Interviewer: The target is a bacterial addiction module antidote protein of the HigA family, and the binder is a nanobody.

Target sequence: MPMHNPVHPGRILKEEILEPLGISAAEAARRLKLKRGGLSRVLNEHAAVSPSLAIRLEMAGVSTARMWLKMQSAYDCAKERRKPAPNVQRLVPENDRAAGVHWPDS

Starting design: QVQLQESGGGLVEAGGSLRLSCLGSGLTDSIFLYGWFRQAPGKEREFVASIFRRVSITNYADSVKGRFTISRDNAKNTVYLQMSSLKPEDTAVYYCAGFGILDRPVWGQGTQVTVSS

Here is the predicted structure of the unmutated complex.
Amino acid sequence: MPMHNPVHPGRILKEEILEPLGISAAEAARRLKLKRGGLSRVLNEHAAVSPSLAIRLEMAGVSTARMWLKMQSAYDCAKERRKPAPNVQRLVPENDRAAGVHWPDS
Amino acid sequence: QVQLQESGGGLVEAGGSLRLSCLGSGLTDSIFLYGWFRQAPGKEREFVASIFRRVSITNYADSVKGRFTISRDNAKNTVYLQMSSLKPEDTAVYYCAGFGILDRPVWGQGTQVTVSS
């Protein structure tokens, strides 16, 4: 899904999950079996939610790993789309669905 | 447990307006993101708009940007979709969804919006 206003999943974890539950970064790191500094970088949007963190969050009962990684992917894509678009040439011919599209032989 | 119920759908002429509501009940504090989705006959369900429960960020599909506005009233556990400048291609069943701590998103039953030309 394209997003105009991407939200880093670390901010979601911080503001939507940890703060309302009253759980400090130190306590969260301890329960997730993570280094506090590594988790703090994610919460402050300086590092991505990794597959490891996503699985640990799922194990801790906080959404699913798939949801965390989807949010990270959406954020990364939205951030990339804000950059000036490169002049990319199509790999797949543009087609007219009604007028007989000629795909390579299958 | 969270339940979502949409309302406000109906028949409207092109160029008109409708306001959809999504009322949450149960453990709504477990939801951190609300979304509106729609599905026209024979098409895949598509994203329309989203709003976070606490973070003040909204997102819109390109097809509705500038015409639709998502908002929330956390005191009433309600999310709204204000639809303006409606077009026949906006005709669909509109679904409210909640994403949160639970493993699966929560979906409402949907409300039909029909835009006549």

How does the nanobody sit?

Designer: Every structure and binding effect here is computed, and only experiments could confirm them. Numbering runs sequentially along each chain, without an antibody scheme.

The binder's Phe32, in CDR1, lies against the target's Ile12, Glu16, Ile17 and Met71. CDR2 runs along the target from Met3 to Pro20, with hydrogen bonds to His4, Asn5 and Glu16. In CDR3, Phe99 meets the target's Met67 and Ile101 its Ile17. The framework's Phe37 and Phe47 touch the target's Met1.

Interviewer: The binder's Asp103, in CDR3, grazes the target's Thr64. Changing aspartate 103 to glycine would impair predicted recognition. True?

Designer: Not true; predicted recognition improves, and this becomes the running best. Gly103 lightly touches the target's Ser63 as well as Thr64. Losing the side chain may let the loop settle more comfortably.

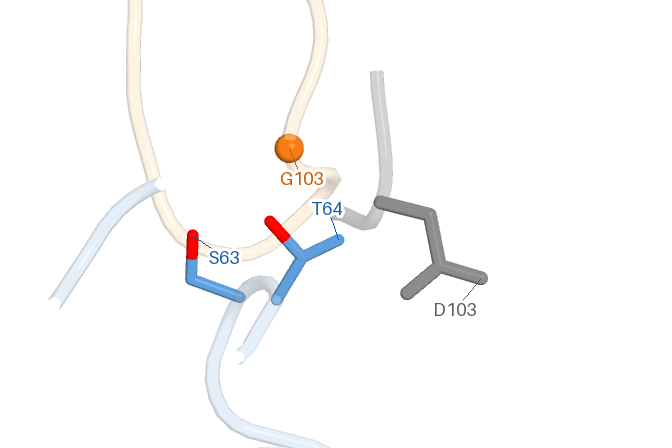
Aspartate 103 to glycine near the target's Ser63 and Thr64, with the old side chain gray, the new one orange and target residues blue. These views use one predicted model apiece and draw its polar contacts as dashes; the description keeps to bonds found in a majority of the models.

Interviewer: The binder's Ile57, in CDR2, rests on the target's Asn5 and Val7. True or false: with isoleucine 57 to tyrosine, predicted binding is less tight than in the running best.

Designer: True, far less tight, and the design has no reliable placement. The large ring probably cannot fit where isoleucine does.

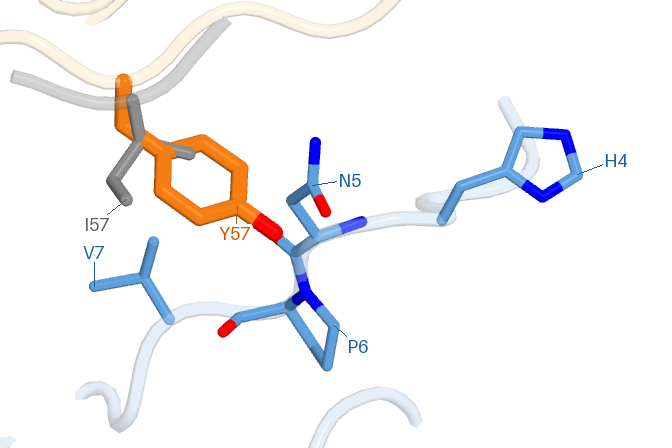
Isoleucine 57 to tyrosine, overlaid on the earlier pose, with the target's His4, Asn5, Pro6 and Val7.

Interviewer: The binder's Phe32 contacts the target's Ile12 and Glu16. Phenylalanine 32 to histidine: keep or toss, binding-wise?

Designer: Toss; predicted binding worsens sharply, and the pose becomes uncertain. Histidine's smaller, more polar ring is likely a poor partner for the greasy Ile12.

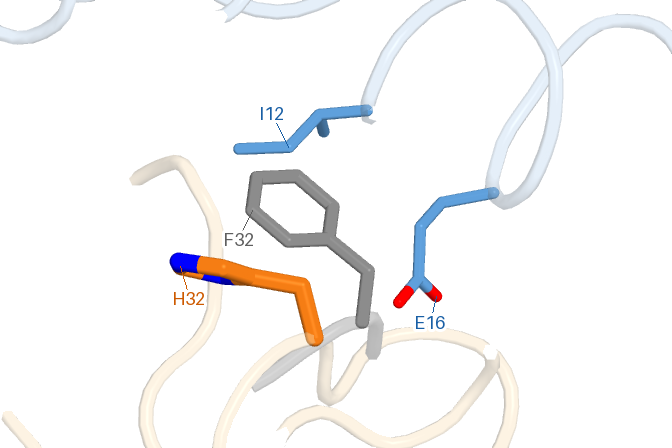
Phenylalanine 32 to histidine, with the target's Ile12 and Glu16.

Interviewer: At that same contact, tell me whether phenylalanine 32 to leucine gains or loses affinity.

Designer: It loses a great deal of predicted affinity, again without a trustworthy pose. Leucine is hydrophobic too, so the site appears to need phenylalanine's size or flat face as well.

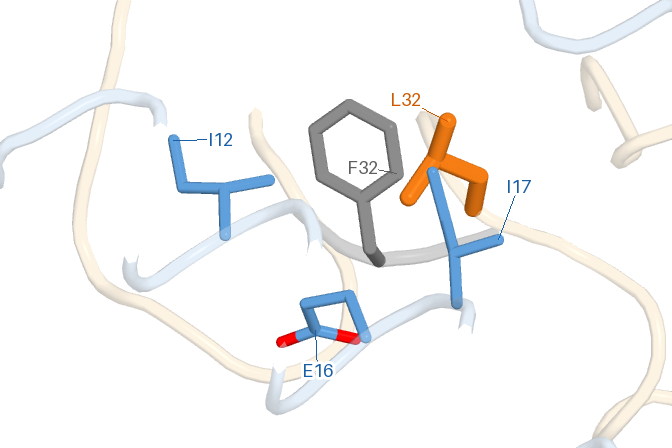
Phenylalanine 32 to leucine, with the target's Ile12, Glu16 and Ile17.

Interviewer: The binder's Ser50, in CDR2, makes no lasting contact with the target. Serine 50 to threonine would impair recognition. True?

Designer: True, predicted recognition suffers. Thr50 makes no lasting contact either, but the binder's Phe47 shifts from the target's Met1 to Pro2. The added methyl group may disturb how the start of the target's chain lies.

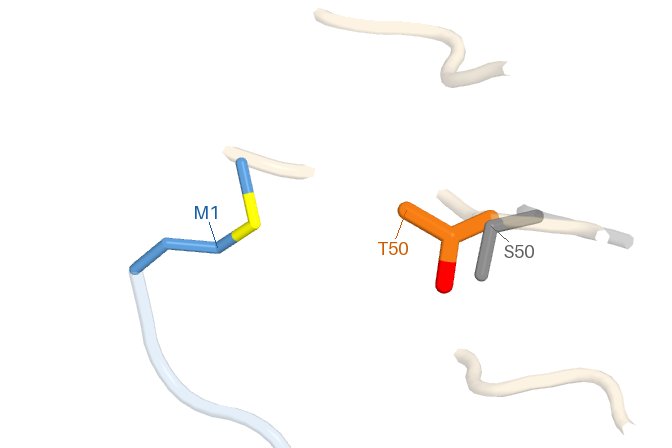
Serine 50 to threonine, with the target's Met1.

Interviewer: The binder's Leu102, in CDR3, has no regular partner on the target. True or false: leucine 102 to serine binds less tightly than the running best.

Designer: False; it is predicted to bind more tightly and becomes the running best, retaining Gly103. Ser102 also stays off the target, so contacts don't explain the gain. A small polar residue may suit a spot that is possibly exposed to water.

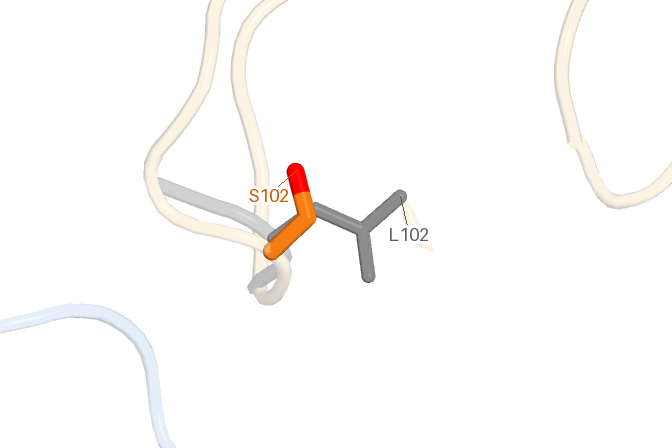
Leucine 102 to serine, with no target residue close enough to draw.

Interviewer: The binder's Phe32 now touches the target's Ile12, Glu16 and Ile17. Phenylalanine 32 to threonine: keep or toss?

Designer: Toss; predicted binding is far worse, with no dependable pose. Threonine is presumably too short and polar to cover the isoleucines. Like histidine and leucine, it points to a need for a large nonpolar ring.

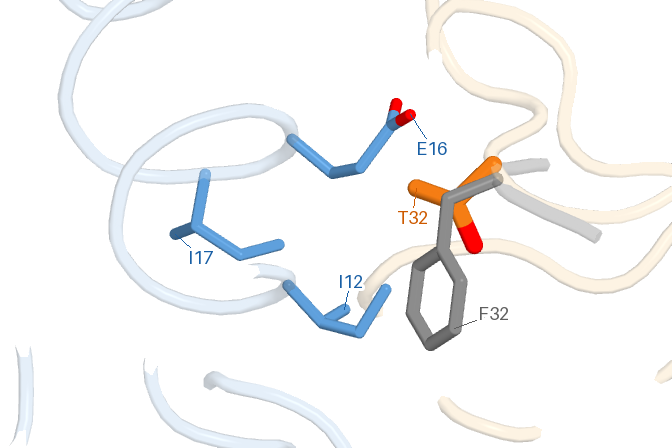
Phenylalanine 32 to threonine, with the target's Ile12, Glu16 and Ile17.

Interviewer: The binder's Gly100, in CDR3, brushes the target's Ser63. Does glycine 100 to alanine gain or lose affinity?

Designer: It loses predicted affinity. Ala100 drifts out of contact, although the binder's Ile101 picks up the target's Ile17 and Val62. Glycine permits backbone angles that other residues resist, so even a methyl group may reshape the loop.

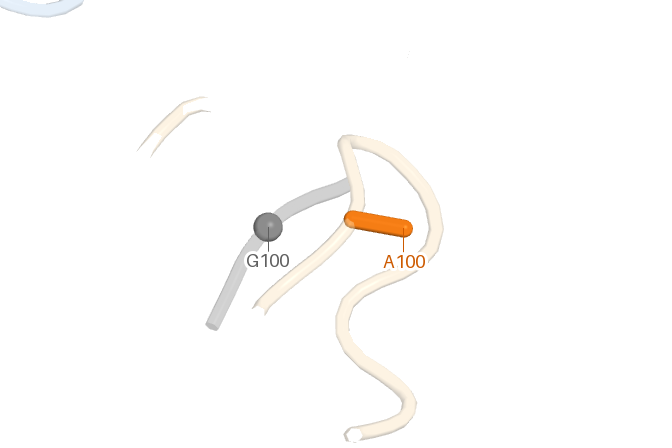
Glycine 100 to alanine, with no target residue close enough to draw.

Interviewer: Starting from that same light touch on Ser63, glycine 100 to isoleucine would impair recognition. True?

Designer: True, and the predicted loss is large. Ile100 doesn't hold on to the target. The binder gains contacts from Phe52 to the target's Met3 and Phe99 to its Met1, plus a hydrogen bond from Arg54 to its Glu16 backbone. But the binder's Phe32 leaves Ile12, and its Asp62 loses a hydrogen bond to the target's His4. Bulk here seems to shift the whole interface.

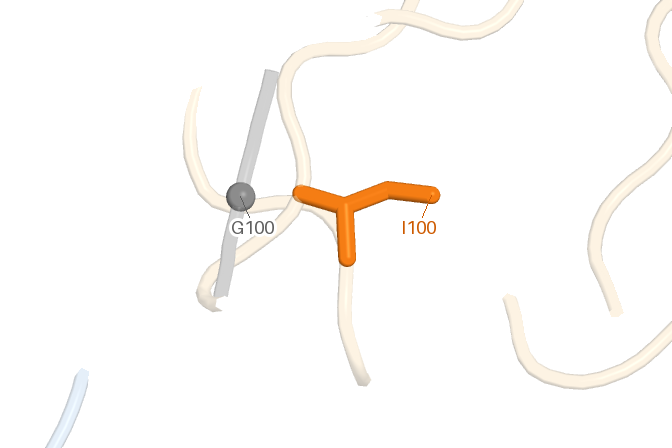
Glycine 100 to isoleucine, with no target residue close enough to draw.

Interviewer: The binder's Val55, in CDR2, lies against the target's Glu15 and Glu16, and has a backbone hydrogen bond to Glu16. True or false: valine 55 to glutamine binds less tightly than the running best.

Designer: True, much less tightly by prediction, and no convincing pose emerges. Glutamate has a nonpolar stem beneath its charge, and valine probably fits against those stems better than a flexible, polar side chain does.

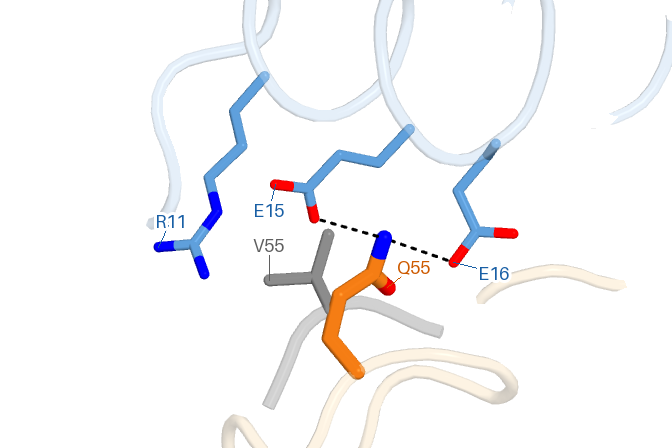
Valine 55 to glutamine, with the target's Arg11, Glu15 and Glu16.

Interviewer: The binder's Leu33, in CDR1, has no consistent target contact. Leucine 33 to arginine: keep or toss?

Designer: Toss; predicted binding worsens. Arg33 finds no stable partner either, so the contacts offer no explanation. A long, charged side chain might unsettle the loop beside the binder's Phe32.

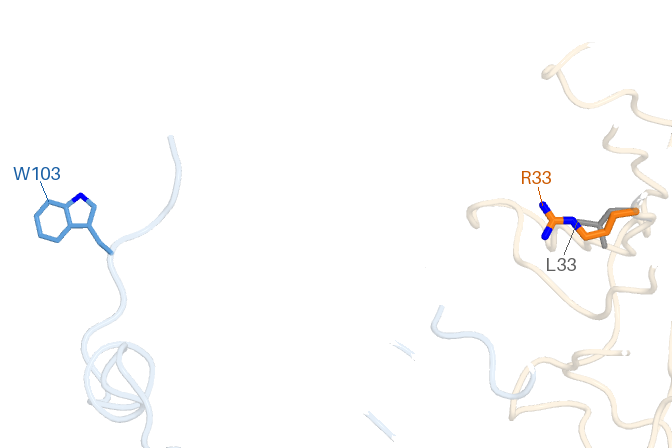
Leucine 33 to arginine, with the target's Trp103.

Interviewer: The binder's Asn59, in CDR2, touches the target's Met3 and Asn5 and hydrogen-bonds to the backbone of its His4 and Asn5. Tell me whether asparagine 59 to valine gains or loses affinity.

Designer: It loses heavily in predicted affinity. Val59 touches the target's His4, Asn5 and Pro6, but its side chain cannot hydrogen-bond. The bonds from the binder's Thr58 to Asn5 and Asp62 to His4 also vanish, while its Phe37, Phe47 and Phe52 take up different contacts along that segment. Asparagine's amide likely holds this stretch of the target in register.

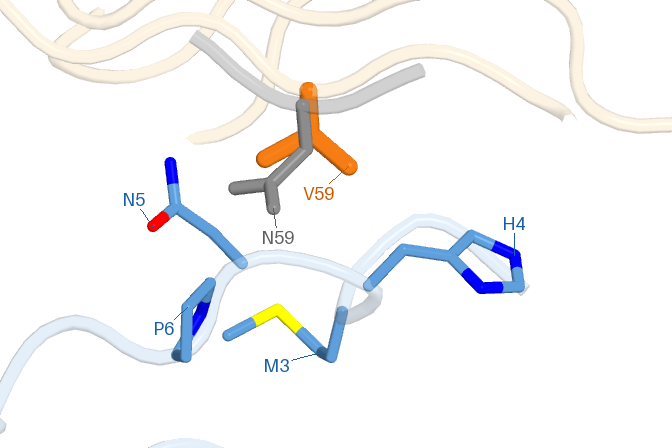
Asparagine 59 to valine, with the target's Met3, His4, Asn5 and Pro6.

Interviewer: The binder's Phe52, in CDR2, sits against the target's Val7, Ile12 and Glu16. Phenylalanine 52 to arginine would impair recognition. True?

Designer: True, predicted recognition is severely impaired, and the placement is unreliable. Pairing with Glu16 is conceivable, but putting a charge against Val7 and Ile12 probably costs more.

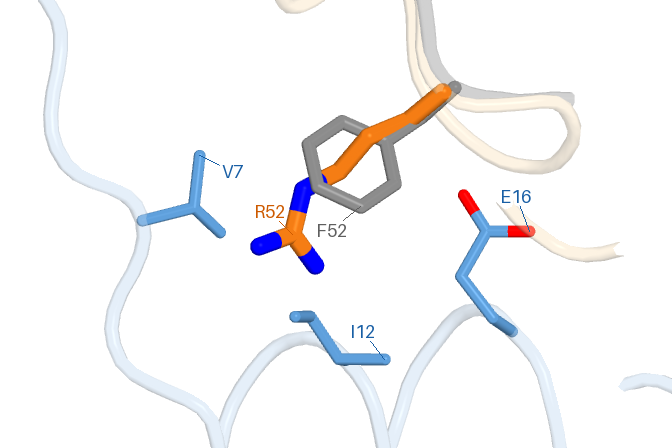
Phenylalanine 52 to arginine, overlaid on the earlier pose, with the target's Val7, Ile12 and Glu16.

Interviewer: Back to the binder's Val55, against the target's Glu15 and Glu16. True or false: valine 55 to arginine binds less tightly than the running best.

Designer: True; predicted binding is far weaker, with no settled pose. Opposite charges don't guarantee a fit. As with glutamine, a long polar side chain seems unsuited to this spot, and the target's nearby Arg11 may also repel it.

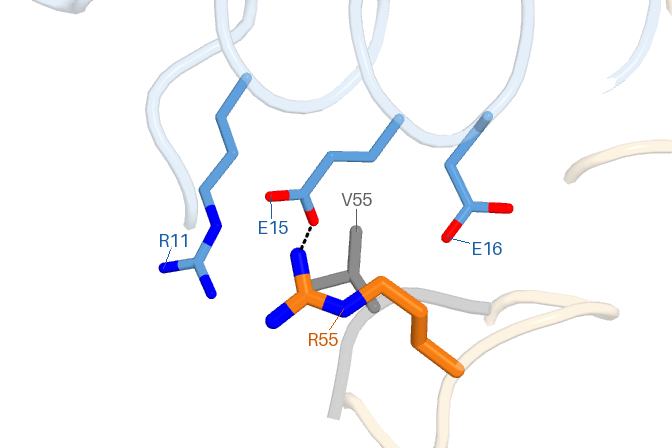
Valine 55 to arginine, with the target's Arg11, Glu15 and Glu16.

Interviewer: The binder's Ser56, in CDR2, has no persistent contact with the target. Serine 56 to glycine: keep or toss?

Designer: Toss; predicted binding worsens. Gly56 stays out of contact too, and the neighboring Val55 no longer nestles against the target's Glu16. Extra flexibility may loosen the loop.

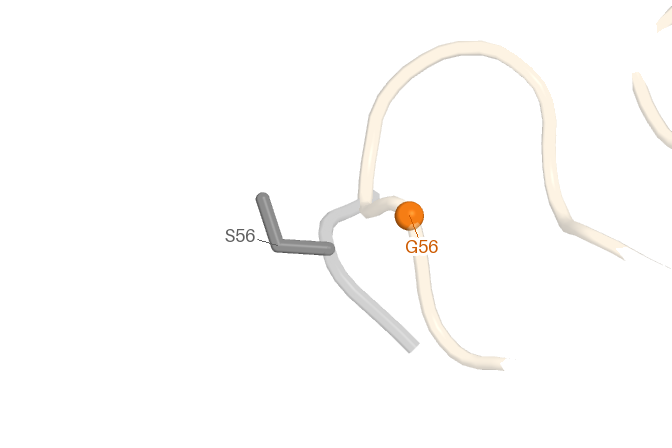
Serine 56 to glycine, with no target residue close enough to draw.

Interviewer: The binder's Gly103 skims the target's Ser63 and Thr64. Does glycine 103 to alanine gain or lose affinity?

Designer: It loses predicted affinity. Ala103 grazes only Thr64, as aspartate does. Since alanine is uncharged, glycine's advantage probably involves its small size or backbone freedom, beyond any effect of removing a charge.

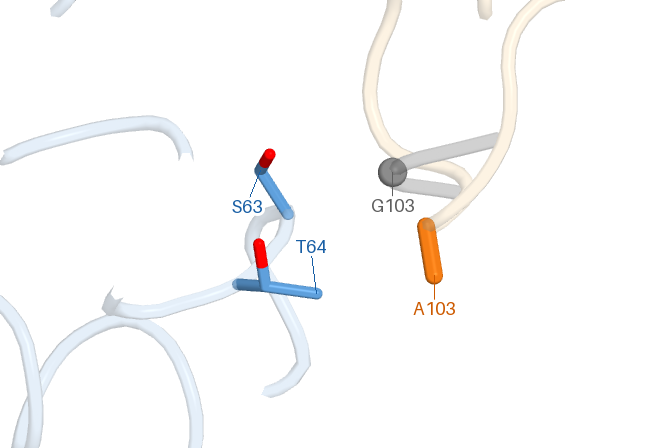
Glycine 103 to alanine, with the target's Ser63 and Thr64.

Interviewer: The binder's Val55 still meets the target's Glu15 and Glu16. Valine 55 to isoleucine would impair recognition. True?

Designer: Not true; predicted recognition improves greatly, making this the running best. Ile55 keeps both glutamate contacts and the backbone hydrogen bond, and also reaches the target's Arg11 and Ile12. Unlike glutamine or arginine, it stays branched and nonpolar, and its extra carbon probably fills space against the helix.

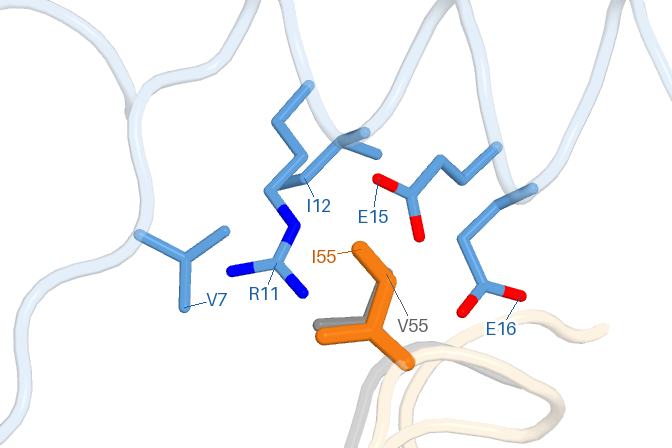
Valine 55 to isoleucine, with the target's Val7, Arg11, Ile12, Glu15 and Glu16.

Interviewer: Which design is best overall?

Designer: That one, which carries aspartate 103 to glycine, leucine 102 to serine and valine 55 to isoleucine. It is predicted to bind far better than the starting design, and its modelled interface is confident.

Final sequence: QVQLQESGGGLVEAGGSLRLSCLGSGLTDSIFLYGWFRQAPGKEREFVASIFRRISITNYADSVKGRFTISRDNAKNTVYLQMSSLKPEDTAVYYCAGFGISGRPVWGQGTQVTVSS

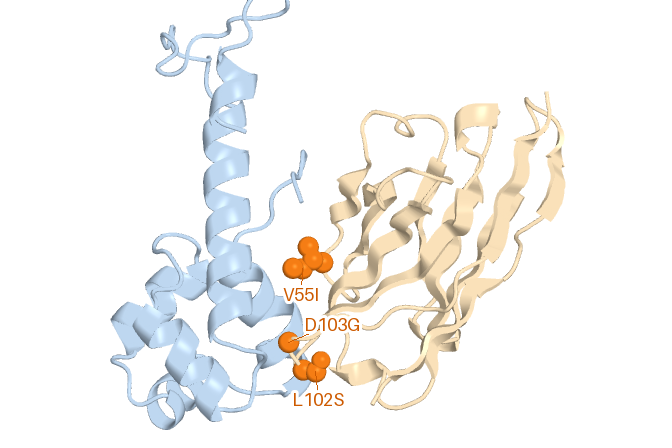
The whole final complex, with the target pale blue, the binder pale orange and the side chains that differ from the start as orange spheres.

Interviewer: What does this target want from a binder?

Designer: The predictions favor nonpolar cover around the target's Ile12 and Glu16, supplied by phenylalanine at binder positions 32 and 52 and isoleucine at 55. The binder's Arg54 adds a backbone hydrogen bond to Glu16 and contact with Pro20.

Along the start of the target's chain, they favor the binder's Ile57 against Val7, and its Asn59 hydrogen-bonding to the backbone of His4 and Asn5, supported by its Thr58 and Asp62. In CDR3, they favor glycine at 100 and 103 and serine at 102, with Ile101 making a backbone hydrogen bond to the target's Ser63.

They disfavor smaller side chains at binder position 32, long polar or charged ones at 52 and 55, a bulky ring at 57, losing the amide at 59, and added bulk at 100 or 103. Even without direct contacts, the binder's Leu33, Ser50 and Ser56 are favored over the replacements tried.